Researcher: A tryptophan stands out among the phenylalanines and isoleucines of a mostly helical site on our target, a bacterial thiol-disulfide oxidoreductase.

The target sequence is MNNFDKRPLLIYDGECQFCIKWANKFKISTGDHVTFIPLQNIPLDFSYVTRAACLKSVHFINIDDKTSKGAEAIFQLFYSSNKARIFFILYKWIPPFRFISELIYSWIARNRHLFS

The starting minibinder, 69 residues long, is DEEEKKFIKKHIKEVVKVGEELIDEDDEEGKEALKNFEKIAKEELKKSPKKALALVIAAANYDFLKILA

Backbone model:
């Protein structure tokens, strides 16, 4: 079974040093419950997400094959691993938290050169 | 109304737990700030659930920023 067929799956940019350090930190936190794969290793005909979309933001594919991106993907990662589940609960039910969380993610992603 | 208070009370505790995991063991100012947040949020919950919720939202977003950065 190829790694991109496993679930839950987190897809990150394997050519971004900030993204690699980030992914390695969360691998330790989630253990073997989540498969982490660089977007460079997904097939070009991958039906769930495109490589272009994964270049813009991190993506998470849950055990039911539903996808999420950005801050939602990170909160789903934590929720699926029984870690910091409060984030996804607030994201789901509290619109101001949802909005601000995606702004924070977008700001960090656009300015990742400041964190490498 | 009582369901709202239960929701907020539970999440005050969970935000504090996440914050404790993010604070370095030698960051005494951070530890004290977290204790003060919990005290203030619990007191506000008795008076105004809306203000207590706003405090929870702000603290959770700060925790998320620290995780990403």
């Amino acid at each position: 079974m190829n790694n991109f067929d496993k679930r839950p799956l987190l897809i990150y940019d394997g050519e971004c040093q900030f993204c690699i350090k980030w992914a390695n930190k969360f691998k330790i936190s989630t253990g073997d419950h989540v498969t982490f794969i660089p977007l460079q290793n997904i097939p070009l005909d991958f039906s769930y997400v495109t490589r272009a979309a994964c270049l813009k933001s991190v993506h998470f594919i849950n055990i039911d094959d539903k996808t999420s991106k950005g801050a939602e993907a990170i909160f789903q990662l934590f929720y699926s691993s029984n870690k910091a589940r409060i984030f996804f609960i607030l994201y789901k039910w509290i619109p101001p938290f949802r909005f601000i969380s995606e702004l924070i993610y977008s700001w960090i992603a656009r300015n990742r050169h400041l964190f490498s | 109304d009582e369901e709202e208070k239960k929701f907020i009370k539970k999440h005050i505790k969970e935000v504090v737990k996440v914050g404790e995991e993010l604070i370095d063991e030698d960051d005494e100012e951070g530890k004290e700030a977290l204790k003060n947040f919990e005290k203030i949020a619990k007191e506000e919950l008795k008076k105004s659930p809306k203000k207590a919720l706003a405090l929870v939202i702000a603290a959770a977003n700060y925790d998320f920023l620290k995780i990403l950065a």

Modeller: Every structure and outcome here is computed, so each verdict reflects a predicted interface and not a measurement.

Researcher: Take H11L in the binder's helix 1 with I67L in its helix 3. The start has no reliable pose to supply contacts. I claim this design binds better. Do you agree?

Modeller: Agreed, it is predicted to bind better and becomes the running best. L67 packs against target F26 and F78 and makes a backbone hydrogen bond to K25, while L11 grazes target I86 and L90. Leucine plausibly suits these oily patches, but neither substitution can take sole credit.

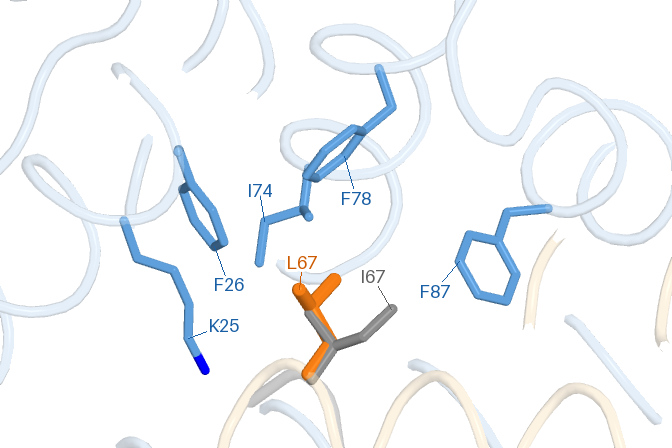
I67L near target K25, F26 and F78, with the old side chain gray, the new one orange and target residues blue. Here and below, any dashes link polar atoms that lie close in one sampled model; the text goes by what most predictions agree on, which may be fewer bonds.

Researcher: Binder D63 rests against target F87. Where does D63P land relative to the running best?

Modeller: Far below it in the prediction, with no dependable pose. Proline lacks a backbone amide hydrogen and probably disrupts helix 3.

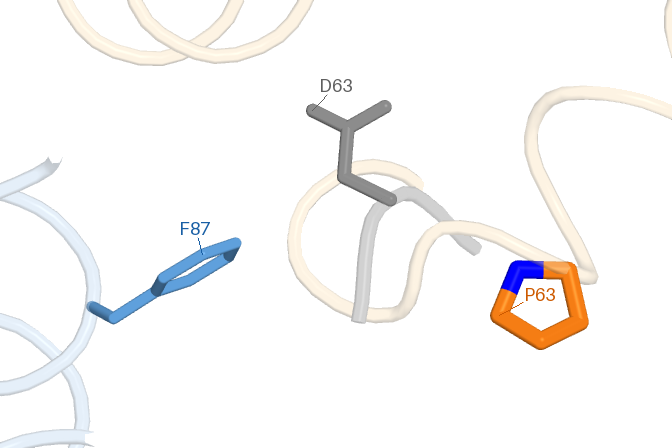
D63P laid onto the earlier pose, beside target F87.

Researcher: Binder N61 touches target F97, I100 and I104 and hydrogen-bonds to the S101 backbone. Does N61F reduce the hold?

Modeller: Yes, the predicted hold is reduced. F61 keeps the packing but cannot make that bond, and binder I57 and L68 lose contacts too. Either loss could contribute.

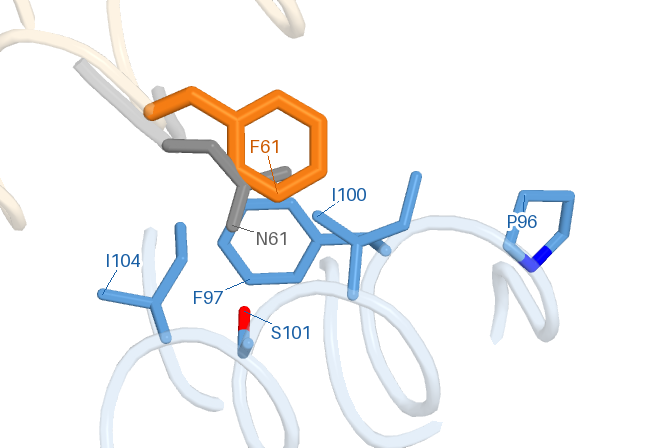
N61F among target F97, I100, S101 and I104.

Researcher: Binder L65 lies against target I104. Is the L65E design stronger or weaker?

Modeller: Much weaker, as modelled, and it has no settled placement. A charge beside that hydrophobic side chain is probably costly.

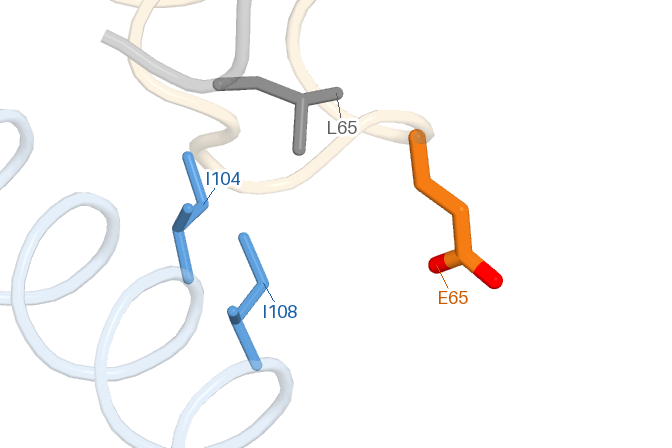
L65E overlaid on the earlier pose, near target I104 and I108.

Researcher: Binder A60 sits against target F97. Suppose I claim A60G makes a better binder.

Modeller: I disagree; it is predicted to bind far worse, without a reliable pose. Glycine removes the contacting methyl group and tends to loosen helices, and both may matter.

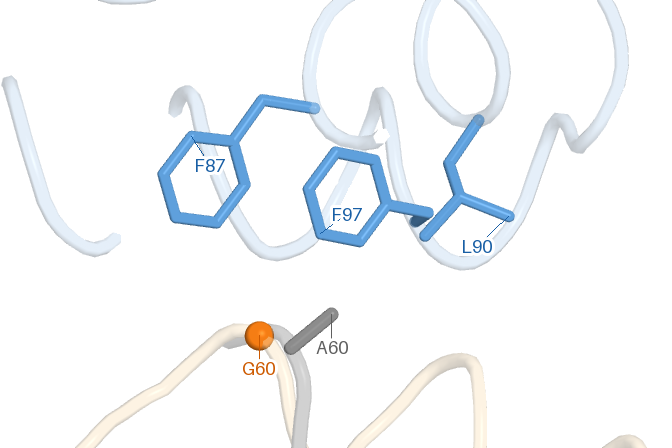
A60G on the earlier pose, facing target F87, L90 and F97.

Researcher: Where do I57L, A60L and L67I land together? Binder I57 touches target I94 and F97, A60 also meets F97, and L67 engages target K25, F26 and F78.

Modeller: Far below the running best, with an uncertain predicted pose. Returning to beta-branched isoleucine at 67 may hurt, as may extra bulk at 60, but the effects are entangled.

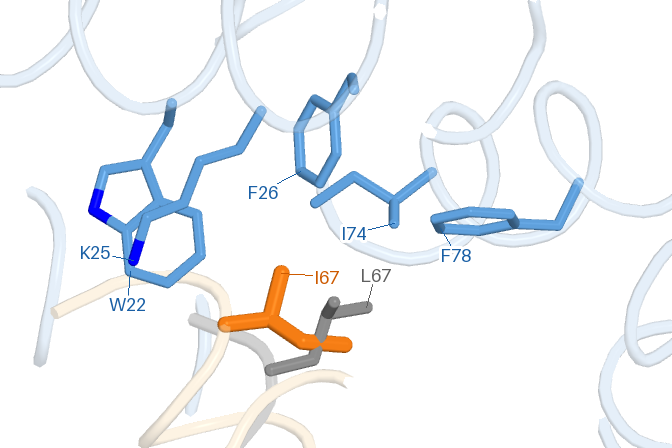
L67I near target K25, F26 and F78.

Researcher: Binder V18, in helix 1, touches target A84 and F87. Does V18A reduce the hold?

Modeller: No, the predicted hold becomes much firmer, making this the running best. A18 keeps both contacts, binder E21 gains a hydrogen bond to the target's A84 backbone, and binder L22 reaches target F78 and A84. Binder N61 loses its bond to the S101 backbone and F64 leaves target F87. The smaller residue seemingly lets helix 1 settle closer.

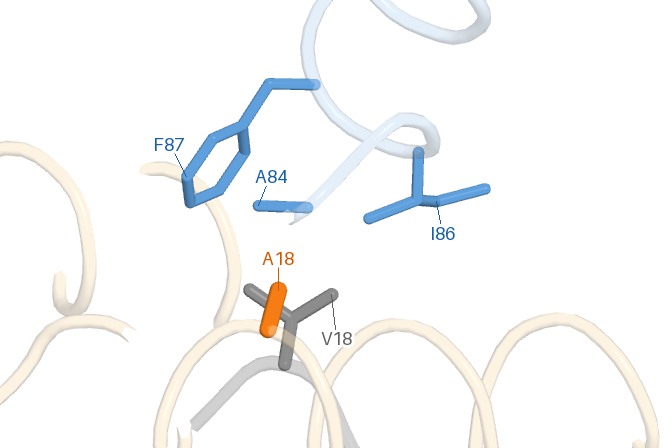
V18A beside target A84, I86 and F87.

Researcher: Binder N61 now hydrogen-bonds to target S101 and still touches F97, I100 and I104. Is N61F stronger or weaker here?

Modeller: Weaker, by prediction. The ring keeps those hydrophobic partners but forfeits the bond, and binder A18, I57 and A60 lose contacts, suggesting a disturbed fit despite a new backbone bond from binder K66 to target K25.

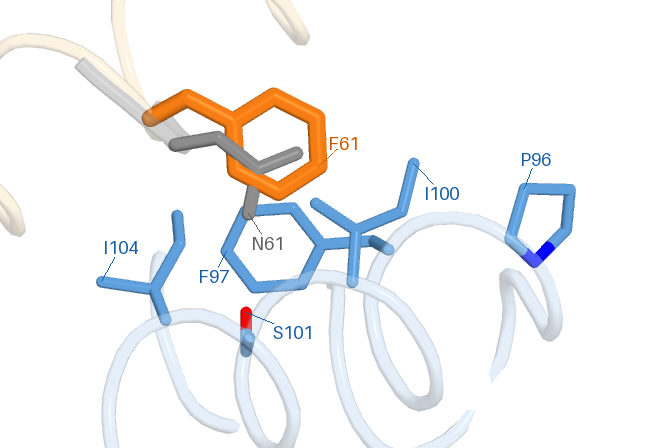
N61F near target F97, I100, S101 and I104.

Researcher: Binder L68 contacts target W22, Y105 and I108, with a backbone hydrogen bond to W22. My claim is that L68M binds better.

Modeller: I disagree; predicted binding is worse. M68 adds target F26 and I74, but the W22 bond disappears and binder L67 stops packing against target K25. Those losses may outweigh the longer reach.

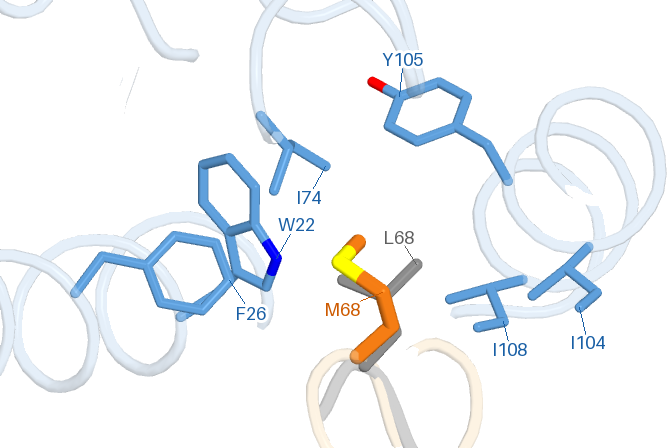
L68M among target W22, F26, I74, Y105 and I108.

Researcher: Binder L22, in helix 1, meets target F78, A84 and F87. Where does L22V land?

Modeller: Above the running best in the prediction, so it takes over. V22 retains only F87, binder A60 loses its contact with that ring, and N61 loses its bond to target S101. The contacts don't explain the gain.

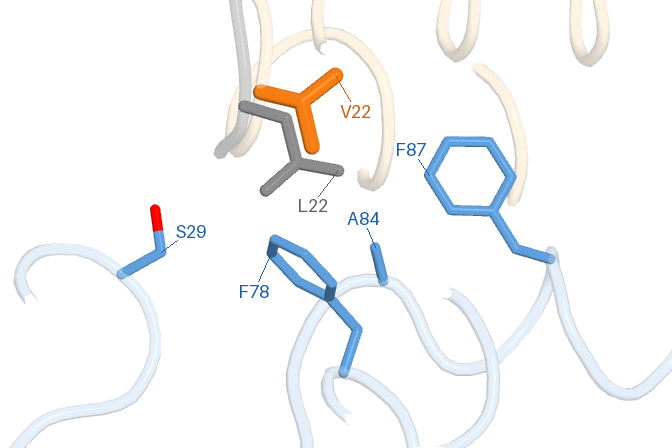
L22V near target F78, A84 and F87.

Researcher: Binder A60 still rests on target F97. Does A60G reduce the hold in this setting?

Modeller: Yes, the computed hold falls sharply and no clear pose emerges. Again, the methyl group probably supports packing, helix stability or both.

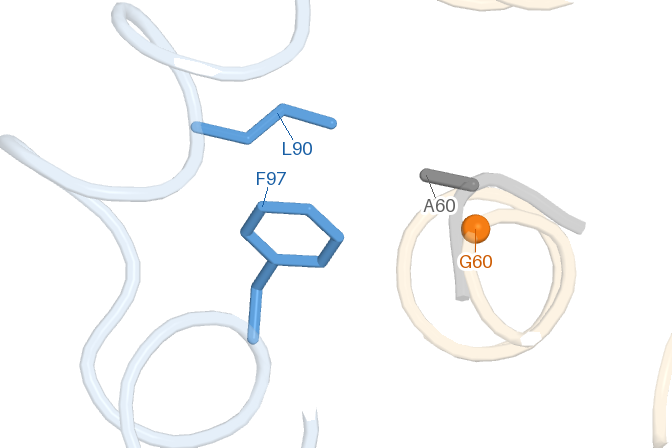
A60G superimposed on the earlier pose, by target L90 and F97.

Researcher: Binder A18 touches target A84, while L65 only brushes target I104 and I108. Is A18L with L65Q stronger or weaker?

Modeller: Far weaker, as predicted, with no trustworthy pose. Leucine may crowd the target loop at A84, and glutamine may suit the isoleucines poorly. Either could be responsible.

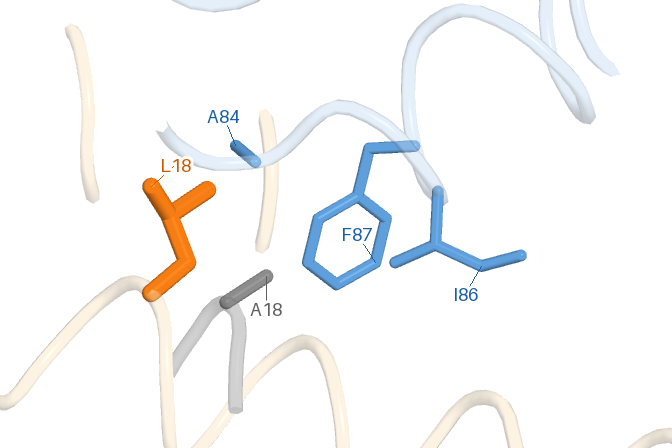
A18L beside target A84, I86 and F87.

Researcher: Consider A60L alone, enlarging the binder residue against target F97. Would you agree that it binds better?

Modeller: No, it is predicted to bind worse. L60 reaches target I86, F87 and L90 as well as F97, and binder N61 regains its S101 bond. Those gains don't account for the decline, though leucine may strain a space that fits alanine.

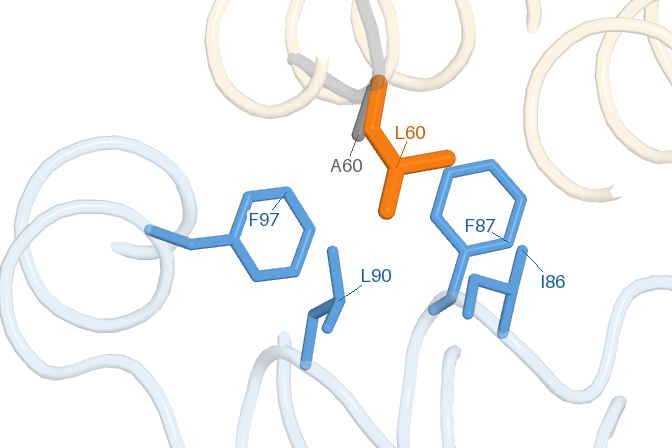
A60L among target I86, F87, L90 and F97.

Researcher: Where does a design with F64L, L65K and L68P land? Binder F64 contacts target A71, I74, F75, S101 and I104. L65 skims target I104 and I108, and L68 engages target W22, Y105 and I108.

Modeller: Far below the running best, and the prediction cannot place it reliably. Losing a ring, adding a charge and putting proline in a helix are all plausible causes.

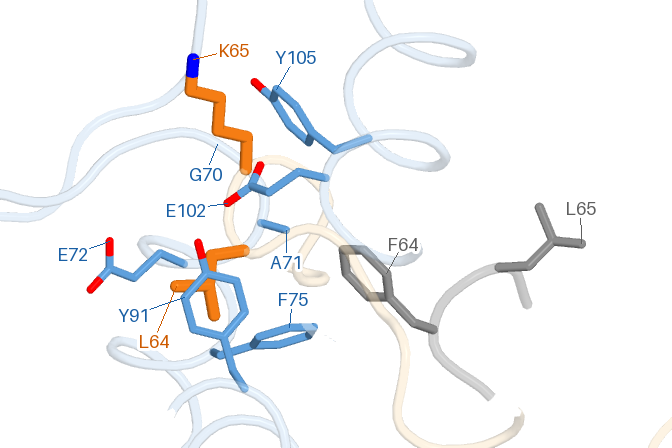
F64L and L65K laid onto the earlier pose, with target A71, F75 and Y105.

Researcher: Does combining N61F, D63L and L68M reduce the hold? Binder N61 touches target F97, I100 and I104, D63 meets target F87, and L68 engages target W22, Y105 and I108.

Modeller: No, the predicted hold becomes firmer, and all three enter the running best. F61 and L63 keep their predecessors' partners, while M68 touches target W22, I74 and I108 without the backbone bond. Elsewhere, some contacts go and others form, including binder V56 with target L90. Removing a charge beside F87 may be what helps, since the other two substitutions each hurt alone. But that was in earlier designs, where N61 still bonded to S101, and D63L is not isolated.

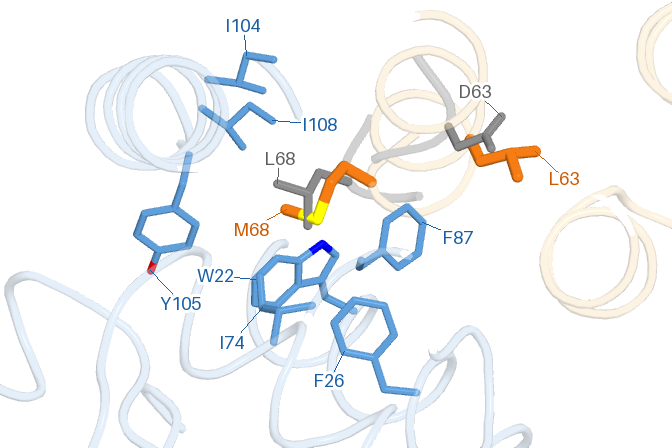
L68M and D63L with target W22, I74, F87 and I108.

Researcher: Is a design with A60G, F61H and M68L stronger or weaker? Binder A60 meets target F97, F61 covers target F97, I100 and I104, and M68 touches target W22, I74 and I108.

Modeller: Weaker, as modelled. H61 hydrogen-bonds to target S101 and the F97 backbone, and L68 restores the W22 bond, but G60 only skims target F87, L90 and F97. Glycine is a reasonable suspect given its earlier results, though the others may contribute.

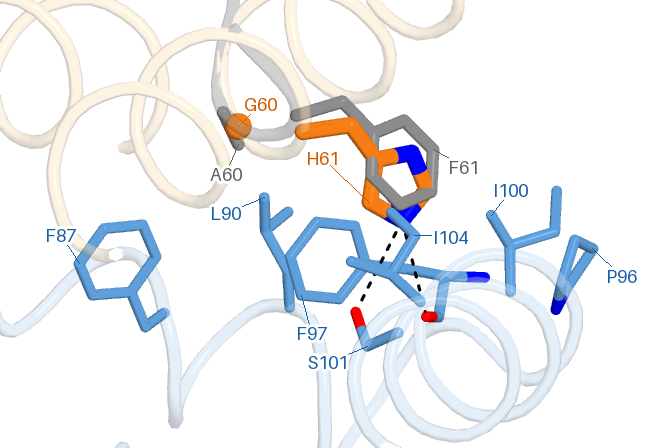
F61H and A60G near target F87, F97, S101 and I104.

Researcher: Binder A18 touches target A84, L65 grazes target I104, and the terminal A69 makes a backbone hydrogen bond to target K25. I claim A18F, L65V and A69D together bind better.

Modeller: I disagree; expected binding is worse. The binder's F18 reaches target A84, I86 and F87, but V65 and D69 make no lasting contact. The pose shifts, separating binder A60 from target F97. Bulk at 18 might drive that shift, though it isn't isolated.

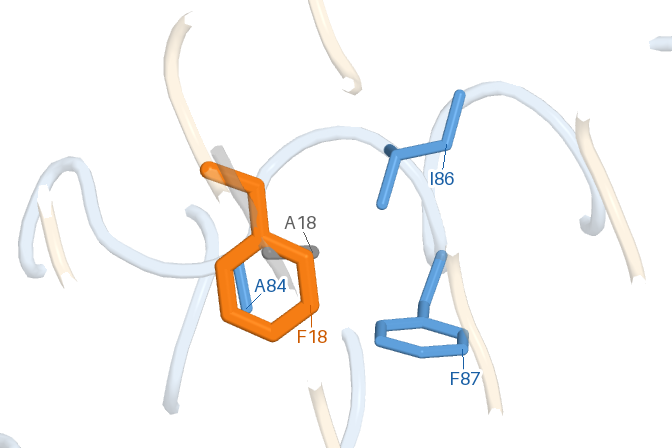
Binder A18F beside target A84, I86 and F87.

Researcher: Binder F64 nestles against target F75, F87, S101 and I104. Is F64M stronger or weaker?

Modeller: Weaker in the prediction. M64 keeps the same partners, so contacts alone offer no explanation. A rigid ring may fit between the target's phenylalanines better than a flexible chain.

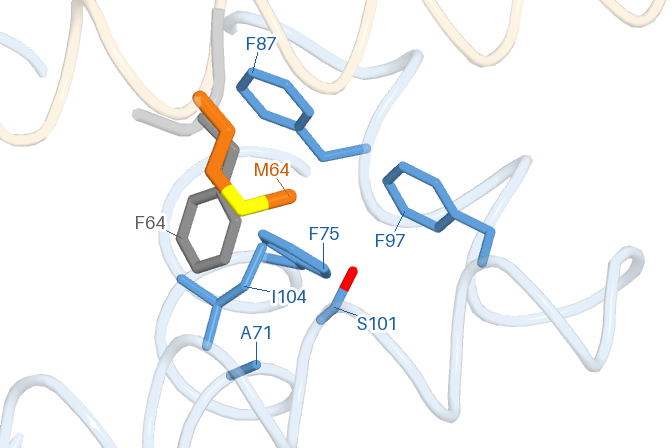
F64M among target F75, F87, S101 and I104.

Researcher: Which design is best overall?

Modeller: The one carrying H11L, V18A, L22V, N61F, D63L, I67L and L68M. It has a confidently modelled interface and is predicted to bind far better than the start.

Its sequence is DEEEKKFIKKLIKEVVKAGEEVIDEDDEEGKEALKNFEKIAKEELKKSPKKALALVIAAAFYLFLKLMA

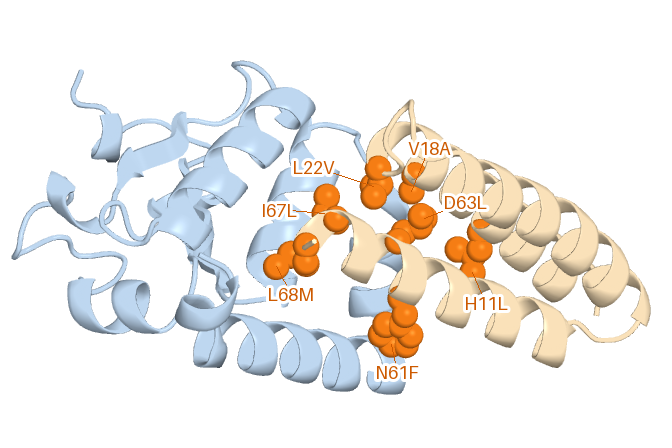
The final complex, with the target pale blue, the binder pale orange and side chains that differ from the start as orange spheres.

Researcher: What does this target want from a binder?

Modeller: The predictions favor a closely fitted hydrophobic face on helix 3. They prefer alanine at 60, against target F97, over both glycine and leucine, and phenylalanine at 64, against target F75 and F87, over methionine. Binder L67 covers target F26 and F78, and backbone bonds from L67 and A69 reach target K25. Binder F61, L63 and M68, meeting target F97, F87 and W22 respectively, are supported only as a set.

On helix 1, they favor a small alanine at 18 beside target A84, and valine over leucine at 22. Binder L11 and V15 cover target I86, while polar contacts line the edge: E14 forms a salt bridge with target R85, and E21 bonds to the target's A84 backbone.

They disfavor proline in helix 3, glycine at 60, glutamate at 65 and, less certainly, other polar residues at 65 or bulk at 18. Extra contacts alone do not ensure better predicted binding, and a substitution that hurts by itself can still belong to a favored combination.